Mutating a minibinder against an alpha/beta hydrolase

The target is an alpha/beta hydrolase from Synechococcales, possibly a single domain of the protein.

Target sequence: MPLRFGIAPIQTSAQRLAGHIEAAFGAREPIDILGFSMGGVIARTWIQQMGGHARTRRFLSLGSPQQGTLTAQPWPRRPLAGIADLKLGSALLRQLNADLSPLRDIDCCSYGTACDLMVVPGWHGVLPIGPRRMLPVWSHQQLLRHPAALDPLVADLLRP

Starting binder sequence: GKEFKKFPKRLKKKLLKEAKKLAKSGGSEQLLVIAALEGMSDEEFAEQFKDSIVIPYKKKKKN

Co-folded model of the target and the binder:
Amino acid sequence: MPLRFGIAPIQTSAQRLAGHIEAAFGAREPIDILGFSMGGVIARTWIQQMGGHARTRRFLSLGSPQQGTLTAQPWPRRPLAGIADLKLGSALLRQLNADLSPLRDIDCCSYGTACDLMVVPGWHGVLPIGPRRMLPVWSHQQLLRHPAALDPLVADLLRP
Amino acid sequence: GKEFKKFPKRLKKKLLKEAKKLAKSGGSEQLLVIAALEGMSDEEFAEQFKDSIVIPYKKKKKN
Repeated sequence: MPLRFGIAPIQTSAQRLAGHIEAAFGAREPIDILGFSMGGVIARTWIQQMGGHARTRRFLSLGSPQQGTLTAQPWPRRPLAGIADLKLGSALLRQLNADLSPLRDIDCCSYGTACDLMVVPGWHGVLPIGPRRMLPVWSHQQLLRHPAALDPLVADLLRP
Repeated sequence: GKEFKKFPKRLKKKLLKEAKKLAKSGGSEQLLVIAALEGMSDEEFAEQFKDSIVIPYKKKKKN
């Protein structure tokens, strides 16, 4: 994960995501969104807190620490506010988990691996709503390359 | 890492391959996915990975 994603608070990065989506796809066009690692928490924040639910048909979360990760615990918020937002019990994750209603009408699916060293424990890599797939791959990075991860991901992206 | 940089092109290639396979089997929704992905360069698709991948969804227009 690029270090610069860990510096800004996740809510700041979600505002940037909102601007990129509007510039690329306009303000109203429905989208499917796939987030990897911190990117899946950024996308979730945009969806739940910044109006993204109104235009998101499908949200796929790939190896994202949606319930926090122990690997975030030793790092200080200054200068790593984005990483601190992924600590177990962070204020952001508590807010997102307290109100799941913006996700209710979205086709949500999340994917993790028990062998993840970036999302610990590995089952924290799944959303509290929607189908959850623990994939038989050996690392965080194999979620991006191994056929055992890519095949179900592509099938879900292509589902009507 | 290296896998994160390679992922967008890898995903686009696999999406196109599977969407074309499904379209041959009668999956007409996949024609819209194919058109959207073929309308982007690999670099344009990869640019969506700054924070997340975003794929525009368009329903098939009624005939």

All structures and binding effects described here are predicted by computer, not measured.

The first mutant is R10K/Y57F. Binder R10, in the first helix, hydrogen bonds to the backbone of target L144 and rests against R145 and L150. Binder Y57, in a loop, contacts target P30, I31 and R57, hydrogen bonding to R57 and to the P30 backbone. This mutant is predicted to underperform the starting design, which remains the current lead. It cannot be placed reliably on the target. Both mutations remove hydrogen-bonding groups, but their effects cannot be separated here.

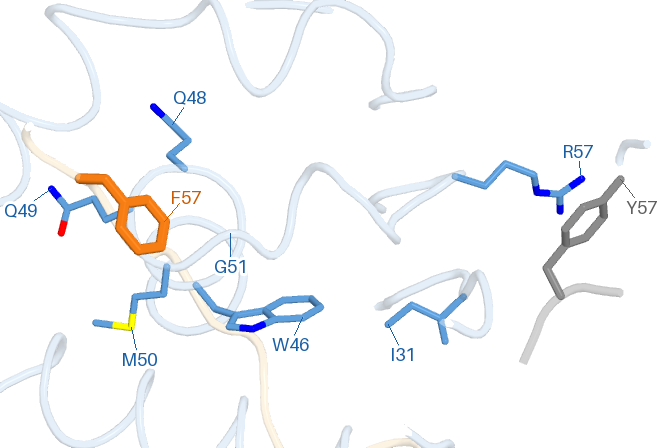
Y57F overlaid on the lead's pose near target I31 and R57, with the old side chain gray, the new one orange and target residues blue. Throughout, dashed lines are the polar contacts of just the one model drawn; some don't hold up in repeat predictions, and the text doesn't count them.

Q30W alters the second helix, where the binder's glutamine hydrogen bonds to the backbone of target L158. With this mutation, predicted affinity falls. No dependable pose emerges, and the bulky indole ring may be hard to accommodate at this edge of the interface.

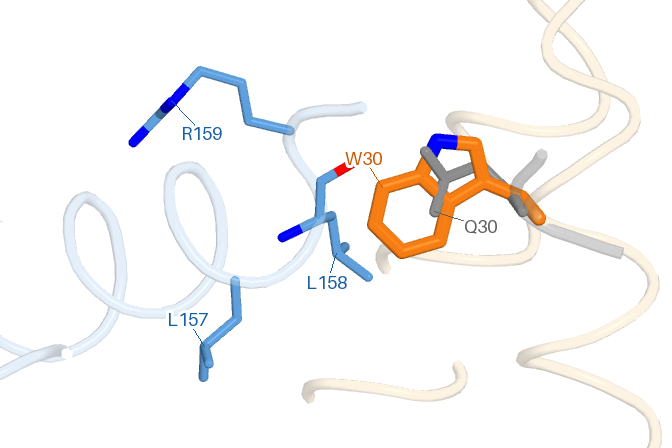
Q30W overlaid on the lead's pose, with target L157, L158 and R159.

K14F replaces a first-helix lysine that lies against target L150 and V154 and forms a salt bridge with D151. Predicted binding worsens sharply, and the binding mode becomes uncertain. Lysine probably suits this spot because it offers both a hydrocarbon stem for the nonpolar residues and a charged tip for the aspartate. Phenylalanine cannot supply the charge.

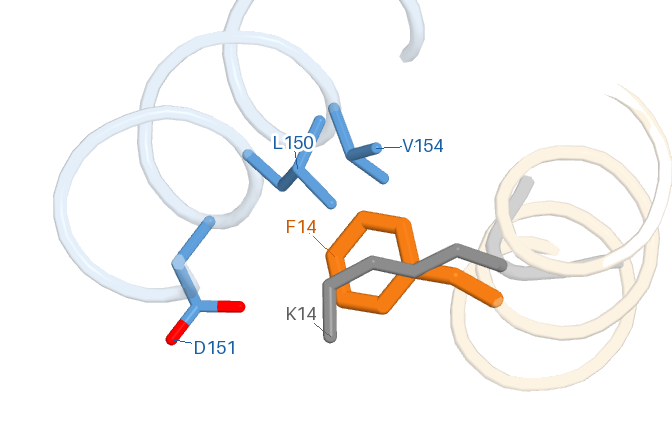
K14F overlaid on the lead's pose, with target L150, D151 and V154.

K50I changes a binder loop residue that has no consistent contact with the target. Binding after this mutation is predicted to be reduced, and the complex is poorly defined. The contacts offer no explanation, although a beta-branched side chain might restrict the loop's shape.

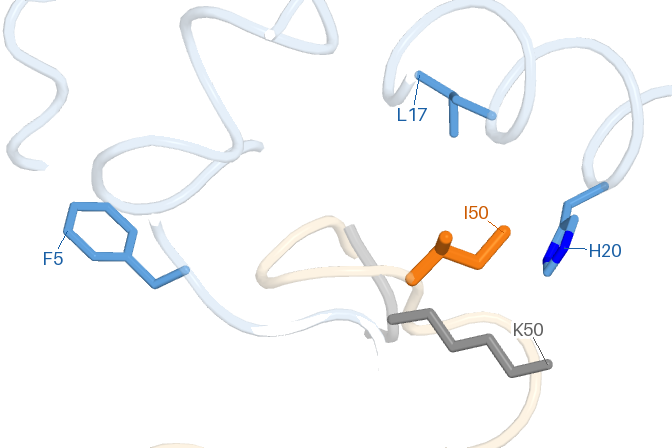
K50I with target F5, L17 and H20.

R10K now appears alone, replacing the arginine that reaches target L144, R145 and L150. The mutant is predicted to bind less well than the current lead and has no reliable pose. Keeping the positive charge is therefore not enough. This mutation could account for the R10K/Y57F result, leaving the effect of Y57F unknown.

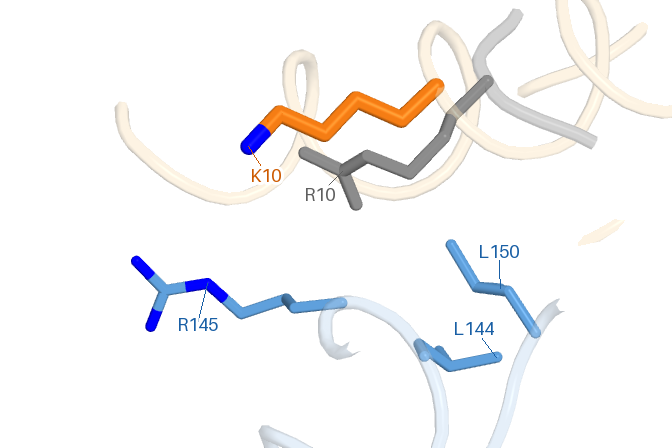
R10K with target L144, R145 and L150.

In V33I/K60L, the binder's second-helix valine only grazes target L158, and the loop lysine has no lasting contact. Predicted affinity rises, and this mutant becomes the current lead. Binder I33 now packs against L158, while L60 stays off the target. Elsewhere, binder F4 gains target S37, and binder F49 gains H20 and I21. Isoleucine's extra carbon plausibly fills space beside L158, though either mutation could contribute.

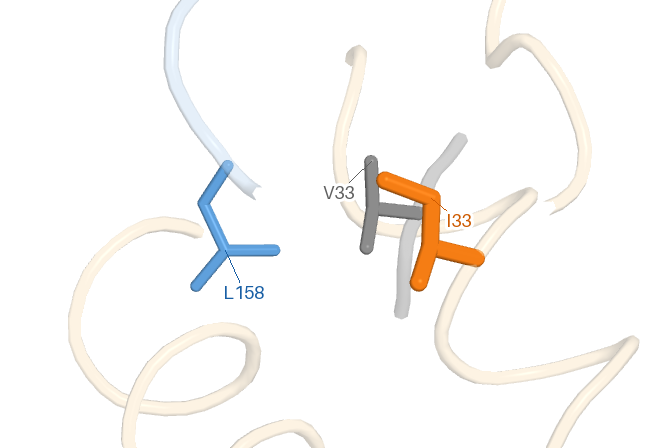
V33I with target L158.

F7N/I53V changes two hydrophobic positions. Binder F7, in the first helix, nestles among target L34, F36, L62, L144, L150 and L153. Binder I53, in the strand, pairs with the backbone of target L34 and touches L34 and F36. Predicted binding worsens greatly, with no trustworthy pose. A small polar asparagine is probably a poor filler for the nonpolar pocket, but the shorter valine may also cost packing.

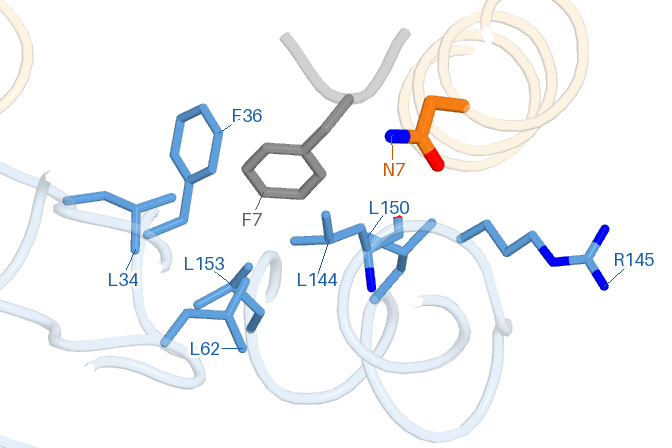
F7N overlaid on the lead's pose, with target residues including L34, F36, L62, L144 and L153.

L15G removes a first-helix side chain that lies against target V154, L157 and L158. Binding is predicted to be much reduced, and the binder has no well-defined position. Glycine likely leaves this hydrophobic patch uncovered and also loosens the helix.

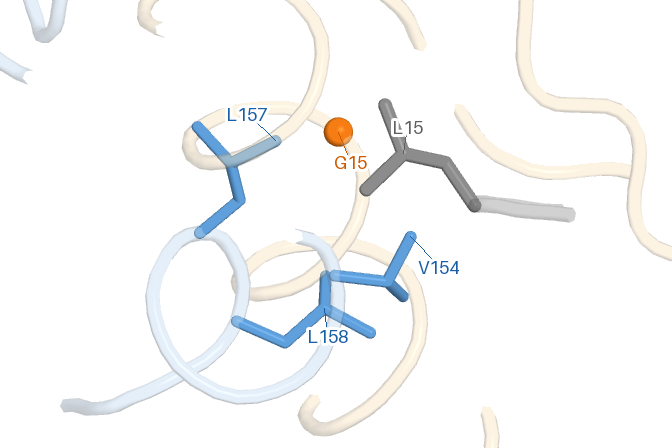
L15G overlaid on the lead's pose, with target V154, L157 and L158.

F7Y/I33W enlarges both the binder's phenylalanine in the pocket around target L34 and L144 and its isoleucine beside target L158. This mutant is predicted to fall far short of the current lead, and its placement is uncertain. Tyrosine may bury a hydroxyl without a partner, tryptophan may crowd its neighbors, or both.

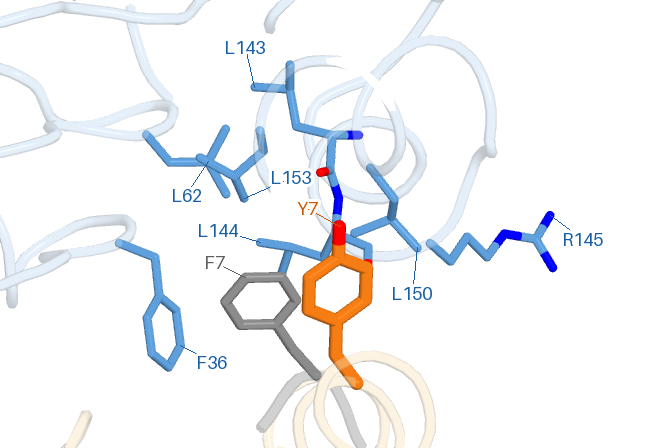
F7Y overlaid on the lead's pose, with target residues including F36, L62, L144, L150 and L153.

I55F/Y57L acts on the binder's strand and the loop after it. I55 pairs with the backbone of target D32 and touches L157, while Y57 lies against target P30, I31 and R57. Predicted affinity falls steeply, and no convincing pose remains. Phenylalanine may fit poorly beside L157, and leucine lacks tyrosine's flat ring, but neither mutation is tested alone.

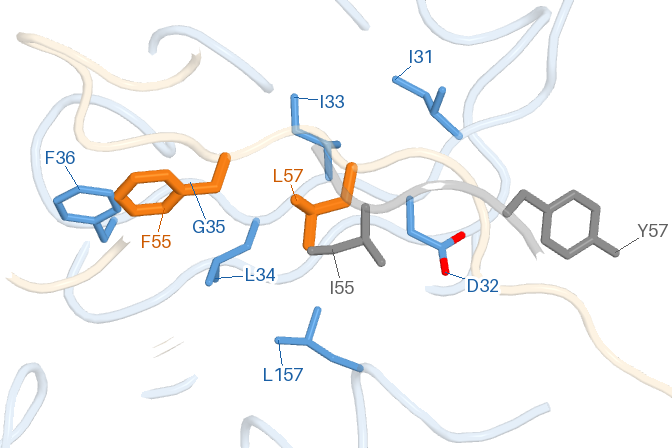
I55F and Y57L overlaid on the lead's pose, with target I31 through F36 and L157.

L32P puts proline into the binder's second helix, at a position without regular target contact. Predicted binding improves, making this the current lead. The proline also stays off the target. Binder M40 gains target F25, while binder F4 loses S37 and binder F7 loses F36 and L62. The effect seems indirect, perhaps a change in how the helix sits, and these contacts do not clearly explain it.

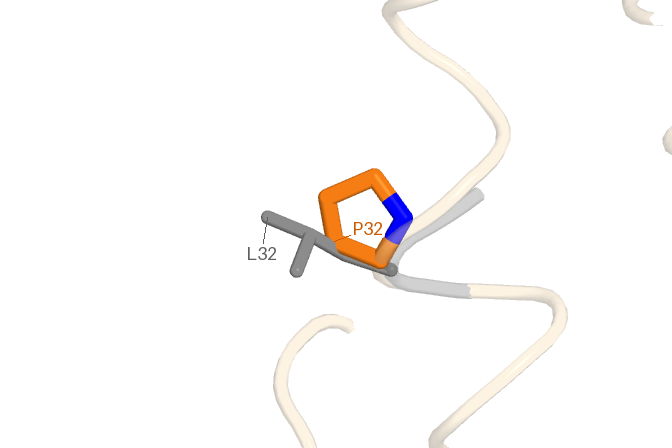
L32P with the old binder overlaid on the new pose and no target residue near enough to draw.

P8A replaces a first-helix proline that likewise makes no steady contact. Binding after this mutation is predicted to be improved, and it is carried forward. Alanine does not engage the target itself, but binder F7 regains target L62, binder L11 reaches L150, and binder Y57 recovers its backbone bond to P30. Binder E3 and R10 lose packing against target R145, and R10 also against L150. Alanine restores a backbone NH and favors helices, so it may help position the neighboring side chains.

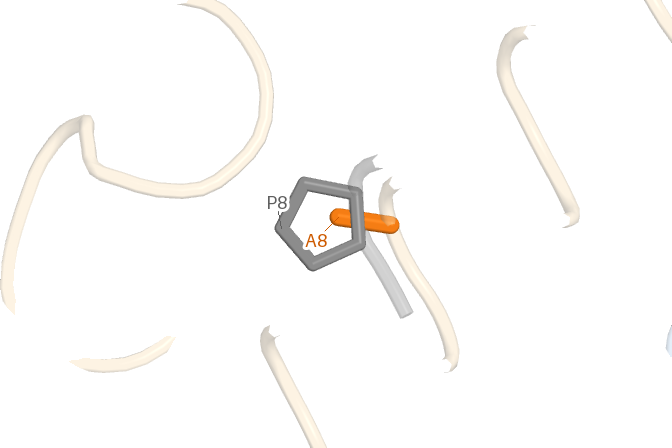
P8A, with no target residue near enough to draw.

S25K/Q30A changes a noncontacting serine in the binder's first helix and the glutamine bonded to the backbone of target L158. The mutant is predicted to roughly match the current lead and is not kept. Neither new residue holds a target contact. The hydrogen bond thus appears dispensable, which supports bulk as the difficulty with Q30W.

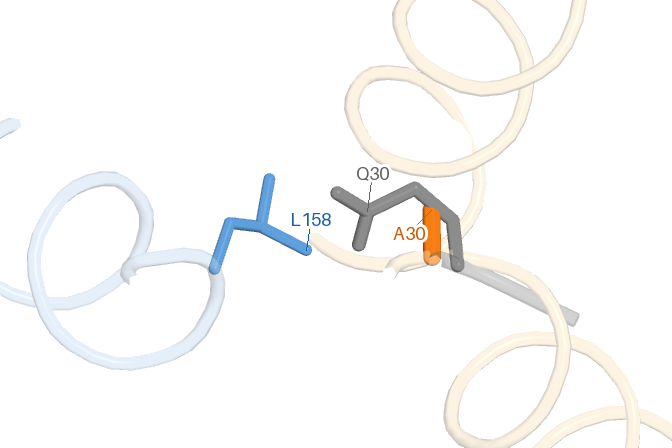
Q30A with target L158.

F49M/I55A replaces a binder loop phenylalanine lying on target R16, L17 and H20, along with the strand isoleucine that pairs with D32 and touches L157. Predicted affinity drops heavily, and the pose becomes unreliable. Methionine lacks the rigid ring, while alanine is smaller and less suited to a strand. Either could weaken this part of the interface.

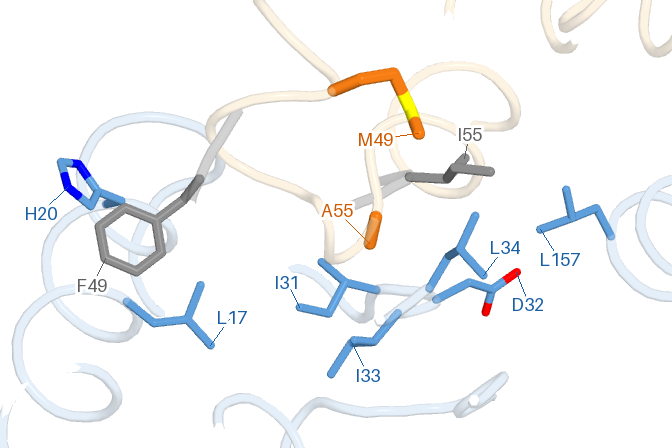
F49M and I55A with target residues including L17, H20, D32 and L157.

G27E adds a charged side chain to a binder loop that does not engage the target. Predicted binding holds about level, and the current lead stays. The glutamate finds no steady partner, probably because this position lies away from the interface.

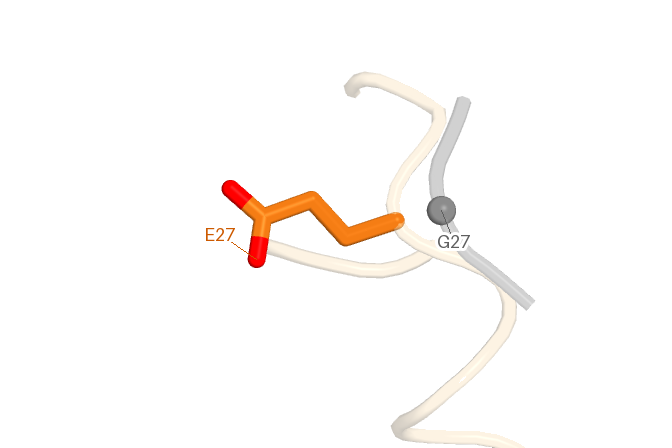
G27E, with no target residue near enough to draw.

R10N shortens the binder's arginine, whose remaining contact is its hydrogen bond to the backbone of target L144. Predicted binding is essentially unchanged, and the mutation is not retained. Asparagine only brushes target L150. Elsewhere, binder K50 hydrogen bonds to target S13 but approaches the like-charged R16. The L144 bond is apparently not essential in this lead, so its loss is a doubtful explanation for R10K, which was tested on the starting design.

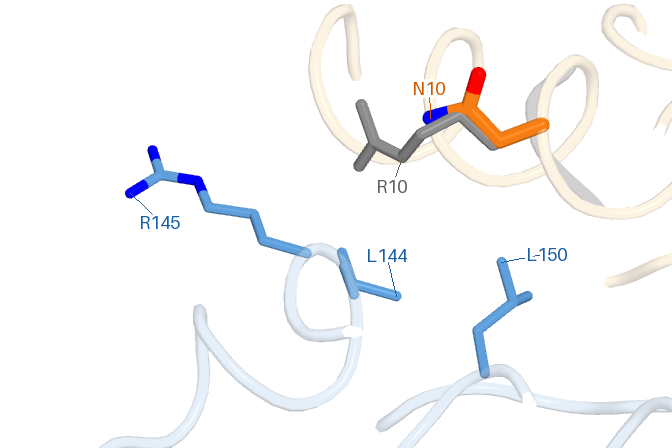
R10N with target L144, R145 and L150.

S52I changes a serine in the binder's strand that makes only slight contact with target L34, G35 and G39. This mutant is predicted to outperform the current lead and takes its place. The isoleucine packs against target L17, I33, G39 and I42, and binder E3 regains its packing on R145. A beta-branched hydrophobic residue likely both suits the strand and fills a nonpolar hollow that serine left largely empty.

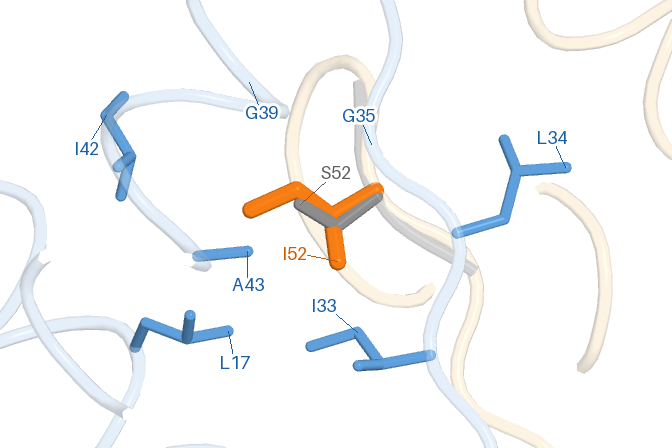
S52I with target residues including L17, I33, G39 and I42.

A19Q lengthens a first-helix residue that just grazes target L158. Predicted affinity falls, so the current lead stands. Glutamine still hardly touches L158, but its surroundings shift. Binder L31 and I34 gain target L158, and binder I33 gains L157. Meanwhile binder L22 and Q30 lose L158, and binder E29 loses P160. The larger side chain may push the two helices into a less favorable arrangement.

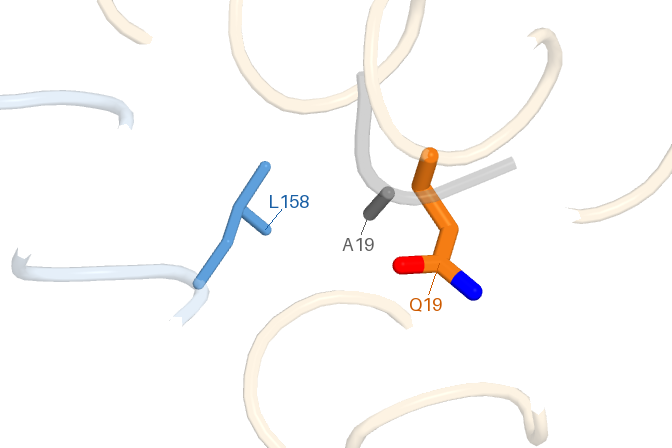
A19Q with target L158.

The best design carries P8A/L32P/V33I/S52I/K60L. It has a confidently modelled interface and is predicted to bind far better than the starting design.

Final binder sequence: GKEFKKFAKRLKKKLLKEAKKLAKSGGSEQLPIIAALEGMSDEEFAEQFKDIIVIPYKKLKKN

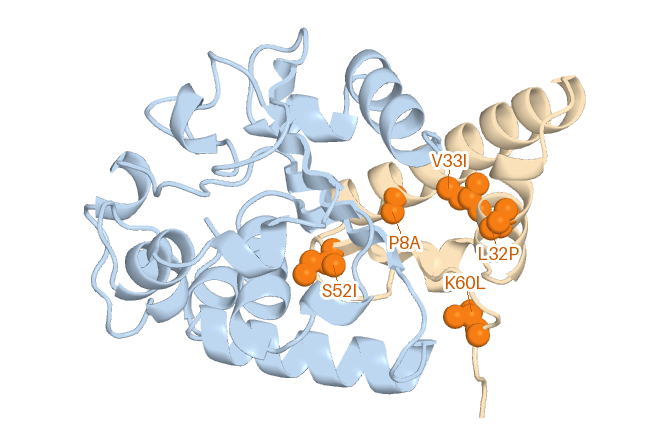
The final complex, with the target pale blue, the binder pale orange and side chains that differ from the start as orange spheres.

The predictions favor a binder that combines strand pairing with broad hydrophobic coverage. Binder residues 51, 53, 55 and 57 pair through their backbones with target F36, L34, D32 and P30. Along this stretch, branched nonpolar side chains fit well: binder I52 near target L17 and I42, V54 near I21 and F25, and I55 beside L157. The aromatic binder residues F49 and Y57 flank the strand. From the binder's helices, F4 and F7 cover the pocket around target L144, while L11, L15, L22 and I33 cover the patch from L150 to L158. Binder K14 and E3 provide complementary charges for target D151 and R145.

The predictions also favor alanine over proline at binder position 8, proline over leucine at 32, and keeping the small alanine at 19. They argue against removing the side chain at 15, trading the lysine at 14 for a ring, placing tryptophan at 30, and using lysine at 10 or isoleucine at 50. Changes at 7, 49, 53, 55 and 57 also call for caution, although those were tested only in pairs.